Student: How does a nanobody grip a surface where greasy side chains lie among charged ones? The target is a bacterial phage ABA sandwich domain-containing protein: MITDRELLELAAKTVGVNGQYFWNIDDAGIETEGGRVWNPLSDDGDALRLAVTLRFRVSTPTAGVRYGERAVAESQDRPHGVFSNCGDEALDKADPLAATRRAIVRAAAEIGKTMPS

The starting binder, numbered sequentially rather than by an antibody scheme, is: QVQLQESGGGLVQPGGSLRLSCAASGFTIRNSVMSWVRQAPGEGREWVSSILPNGGITYYADSVKGRFTIARDNVKNTLYLLMDSLKSDDTAVYYCARTDILSLDLFSSWGQGTQVTVSS

Tutor: It has to offset the cost of stripping water from whatever it covers. Every structure and effect on binding here is a computed prediction, not a measurement.

Student: Binder P53, in CDR2, rests against target T14 and V15. Say we introduce P53K: gain, loss, or no real change?

Tutor: A large predicted loss, with no reliable placement of the binder. A long, charged lysine probably suits this spot less than a compact ring does.

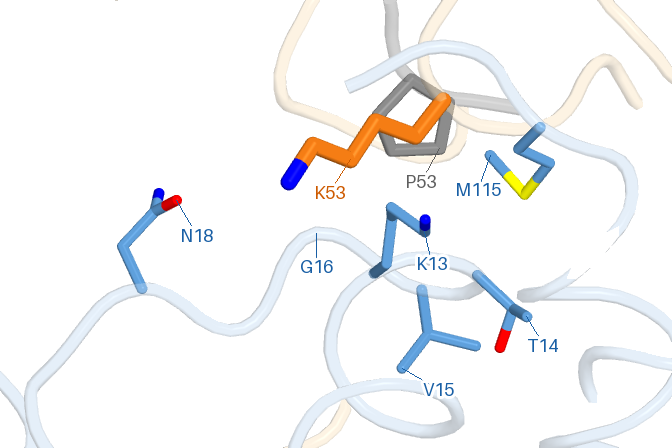
P53K near target T14, V15 and G16, with the old side chain gray, the new one orange and target residues blue. These views use one predicted model apiece and draw its polar contacts as dashes; only those that persist from model to model count as bonds in the text.

Student: Binder G55, also in CDR2, grazes target P116. What is G55Y likely to do to binding?

Tutor: Likely diminish it. The modelled tyrosine lies against P116, so contacts don't explain the loss. Perhaps the loop needs glycine's backbone freedom.

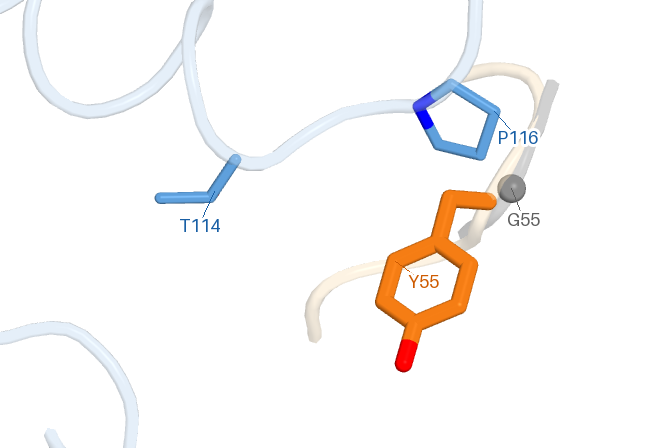
G55Y beside target T114 and P116.

Student: In CDR3, L104 hardly reaches target R49. Would L104G make the binder better?

Tutor: Probably, yes, and this variant becomes the incumbent, the design we build on. Binder S103 gains a backbone hydrogen bond to R49, although binder I101 loses target L50. Shedding a greasy side chain with little to cover may let the loop settle.

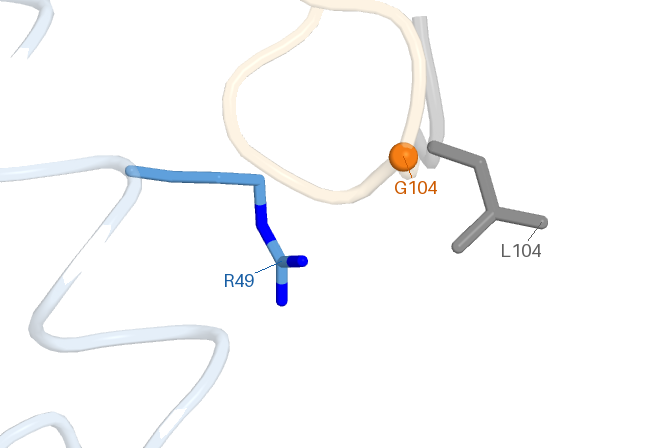
L104G beside target R49.

Student: Binder L52, in CDR2, sits against target L54 and M115. Does the L52F variant bind less or more avidly than the incumbent?

Tutor: Far less avidly, by prediction, and no dependable bound arrangement emerges. Both residues are hydrophobic, so the ring's size or shape is the likely trouble.

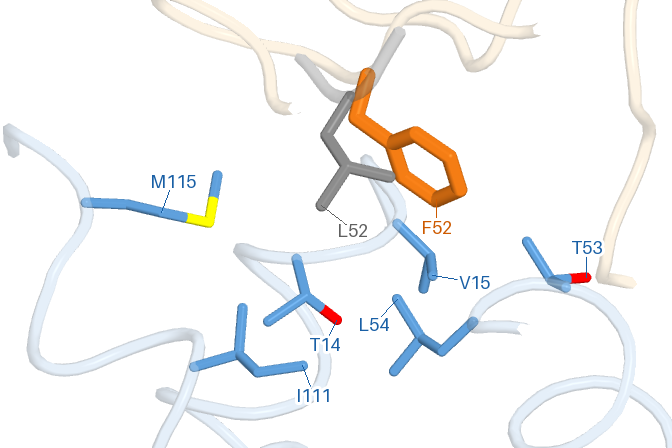
L52F among target T53, L54, I111 and M115.

Student: Binder I57, in CDR2, contacts target H80 and M115. Does I57V compromise recognition?

Tutor: No, predicted recognition is about the same. Valine loses H80 and only brushes M115, suggesting those contacts contribute little. The incumbent stays.

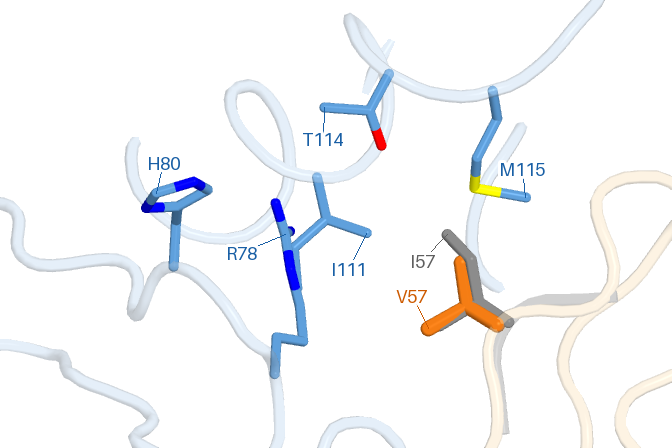
I57V near target H80 and M115.

Student: Say we try I57L at that same contact with target H80 and M115. Gain, loss, or no real change?

Tutor: No real change is predicted. Leucine keeps both contacts, so branching seems unimportant here. The binder retains I57.

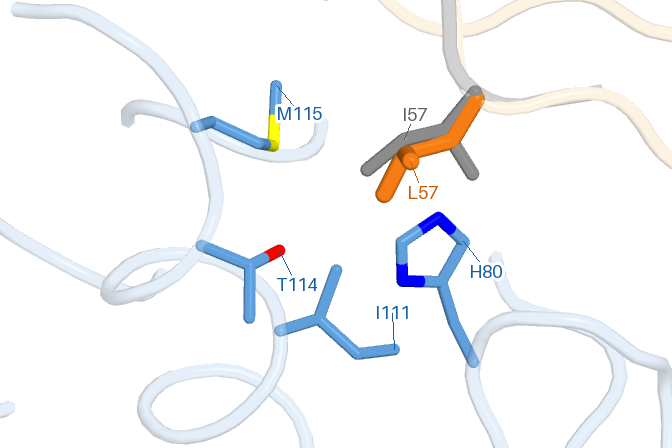
I57L near target H80 and M115.

Student: Binder I101, in CDR3, touches target V15 and R49, with a backbone hydrogen bond to R49. What should I101M do to binding?

Tutor: Likely enhance it, so it joins the incumbent. Modelled methionine keeps those interactions and adds target V17, L50 and T53, while binder Y59 picks up target L54. A longer, unbranched chain probably follows this largely nonpolar surface better.

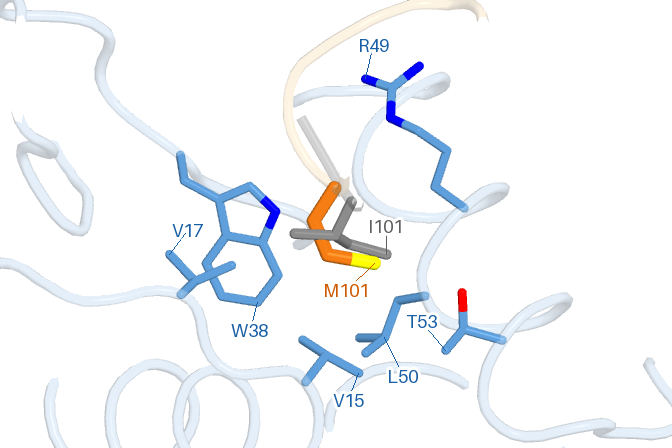
I101M among target V15, V17, R49, L50 and T53.

Student: Next door, binder L102 lies across the target's strand residues T32, R36 and W38, its backbone hydrogen-bonding to R36. Would L102N make the binder better?

Tutor: Probably not; it looks worse. Asparagine hydrogen-bonds to T32 and R36 and still leans on R36, but loses W38. Polar bonds, which compete with water, apparently cannot replace packing against tryptophan.

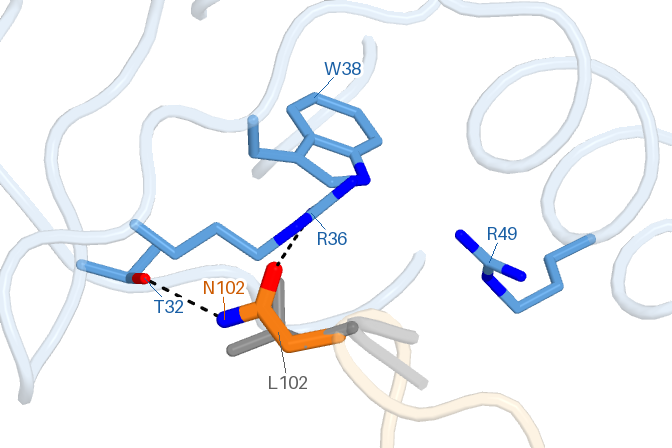
L102N near target T32, R36 and W38.

Student: Binder G104 only skims target R49. Does the G104R variant bind less or more avidly?

Tutor: About equally, by prediction, so glycine stays. Arginine also scarcely meets R49, which may be why the like charges cost nothing evident.

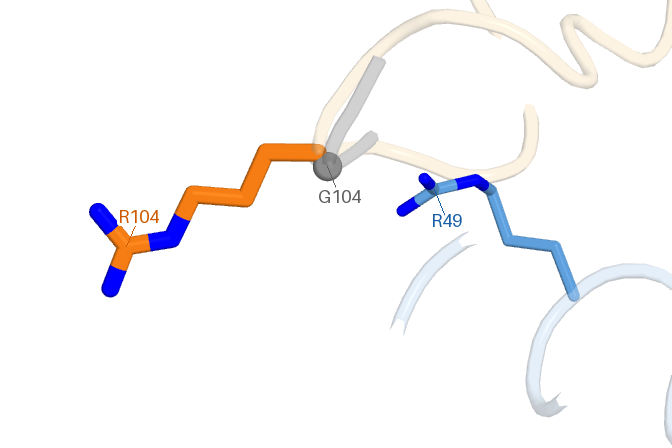
G104R beside target R49.

Student: Back to binder L102, against target T32, R36 and W38. Does L102R compromise recognition?

Tutor: Yes, predicted recognition suffers badly. Arginine still contacts T32 and R36, and hydrogen-bonds to T32 and the backbone of target E33. Losing W38 and the backbone bond to R36 probably outweighs that, and positive charge beside R36 may add to the cost.

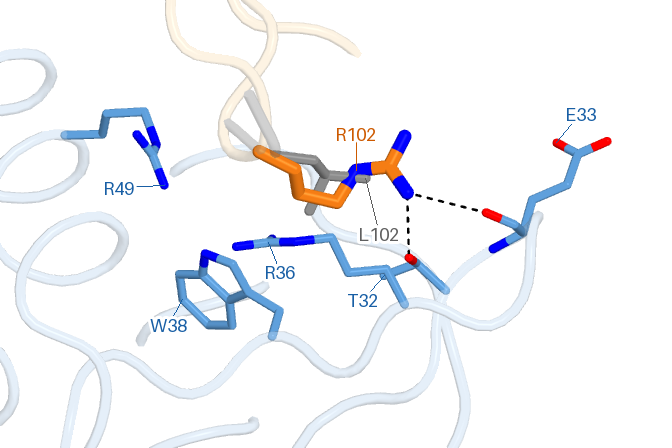
L102R near target T32, E33, R36 and W38.

Student: Binder T99, in CDR3, makes glancing contact with target T53. Say we introduce T99V: gain, loss, or no real change?

Tutor: A predicted gain, carried into the incumbent. Valine's contact is just as marginal, so the interface offers no explanation. Replacing a hydroxyl with a methyl might help the loop's own packing.

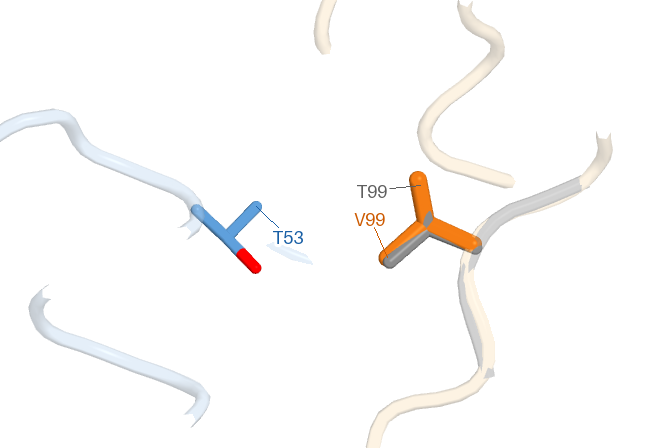
T99V beside target T53.

Student: Binder G104 remains at the fringe of target R49. What is G104E likely to do to binding?

Tutor: Likely nothing, and glycine stays. Modelled glutamate hardly reaches R49 and forms no salt bridge. With either charge tolerated, the earlier gain here seems due to removing leucine rather than to glycine's flexibility.

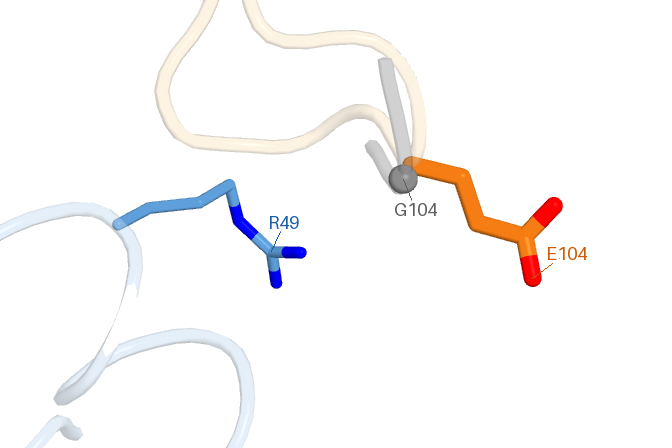
G104E beside target R49.

Student: Binder L106, in CDR3, leans on target R49. Would L106G make the binder better?

Tutor: Probably not; it looks worse. Glycine makes no lasting contact, and binder L52 loses target M115. Leucine may help seat the binder by covering arginine's hydrocarbon stem.

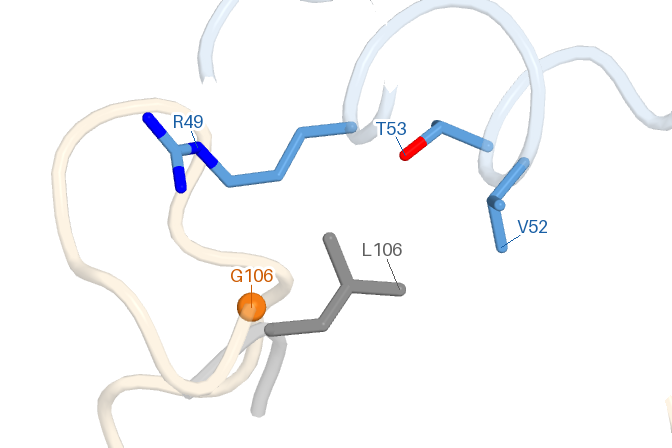
L106G near target R49, V52 and T53.

Student: Binder Y59, in CDR2, lies against target L54, R55 and D77. Does the Y59R variant bind less or more avidly?

Tutor: Less avidly, by prediction. Arginine keeps R55 and forms a salt bridge with D77, but gives up L54, while binder L52 loses target M115. The ring's broad packing seems worth more than the charge pair.

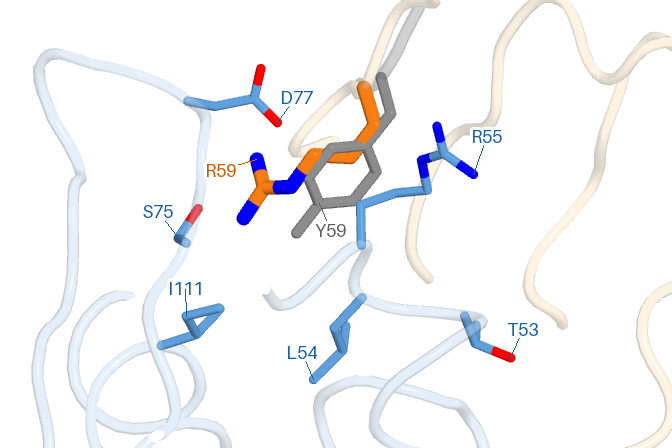
Y59R near target L54, R55 and D77.

Student: Binder P53 now touches target T14, V15 and G16. Does P53L compromise recognition?

Tutor: Yes, predicted recognition weakens. Leucine keeps V15 and G16 but loses T14, and binder L52 again parts from target M115. Since lysine also fares poorly, proline's compact shape or backbone restraint probably matters.

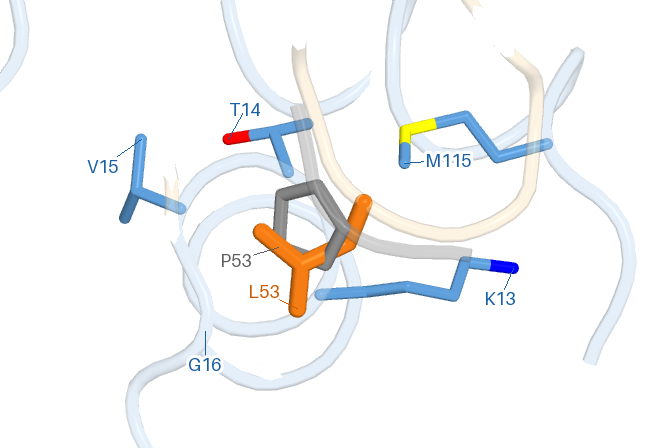
P53L near target T14, V15 and G16.

Student: Binder S103, in CDR3, hydrogen-bonds to target R49 through its backbone. Say we introduce S103L: gain, loss, or no real change?

Tutor: A predicted loss. The bond survives, leaving the drop unexplained by contacts. An exposed greasy side chain may be unfavorable on this stretch of loop.

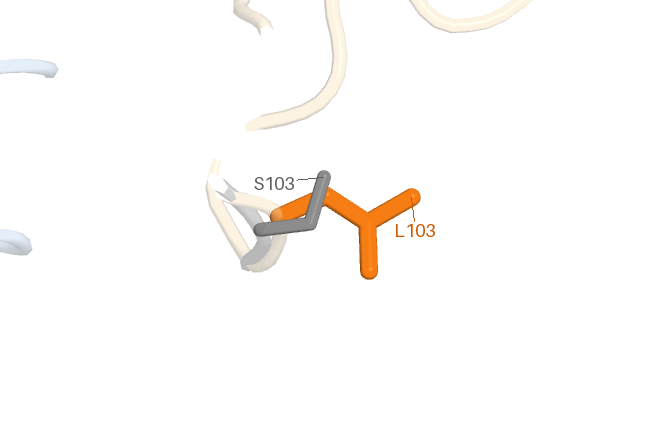
S103L, with no target residue close enough to draw.

Student: What is L102G likely to do to binding, given that leucine's contacts with target T32, R36 and W38?

Tutor: Likely diminish it greatly. In the model, the backbone bond to R36 remains, but the side-chain packing vanishes and binder I57 loses target H80. Together with the asparagine and arginine variants, this points to a need for nonpolar bulk against W38.

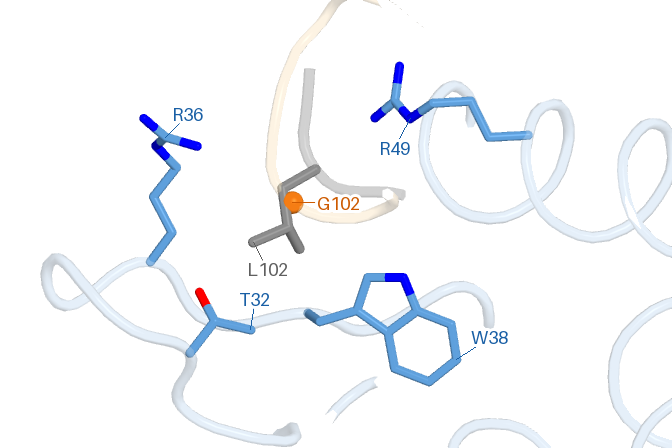
L102G near target T32, R36 and W38.

Student: Which variant comes out best overall?

Tutor: T99V/I101M/L104G, which is predicted to be far better than the start and has a confidently modelled interface: QVQLQESGGGLVQPGGSLRLSCAASGFTIRNSVMSWVRQAPGEGREWVSSILPNGGITYYADSVKGRFTIARDNVKNTLYLLMDSLKSDDTAVYYCARVDMLSGDLFSSWGQGTQVTVSS

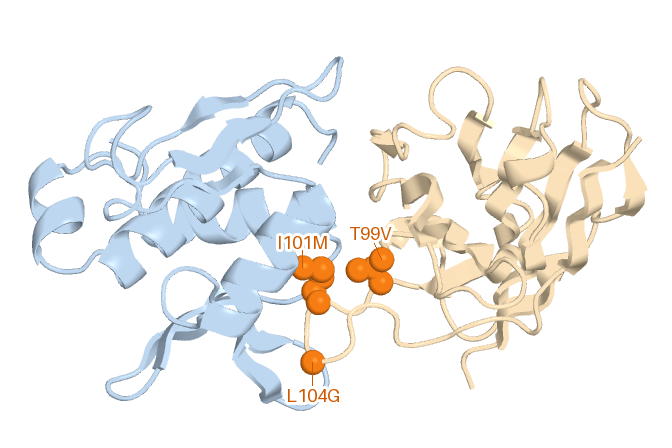
The final complex, with the target pale blue, the binder pale orange and the T99V/I101M/L104G side chains as orange spheres.

Student: So what does this target want from a binder?

Tutor: The predictions favor closely fitted nonpolar packing, even beside charged residues. In the binder's CDR3, that means flexible M101 reaching target V15, V17, L50 and T53, L102 against target W38, and L106 along target R49, supported by backbone hydrogen bonds to target R36 and R49.

In CDR2, they favor leucine at 52, proline at 53, glycine at 55 and tyrosine's ring at 59. Binder V33 also contacts target V15 and T53, while framework W47 meets target R55 and framework K65 pairs with target D77, though no variant tests these.

Binder position 57 accepts similar aliphatic residues, 99 prefers valine to threonine, and 104 takes glycine or either charge. The predictions disfavor extra bulk at 52, 53 and 55, leucine at 103 or 104, stripping the side chain from 102 or 106, and trading the packing at 59 or 102 for a salt bridge or hydrogen bonds.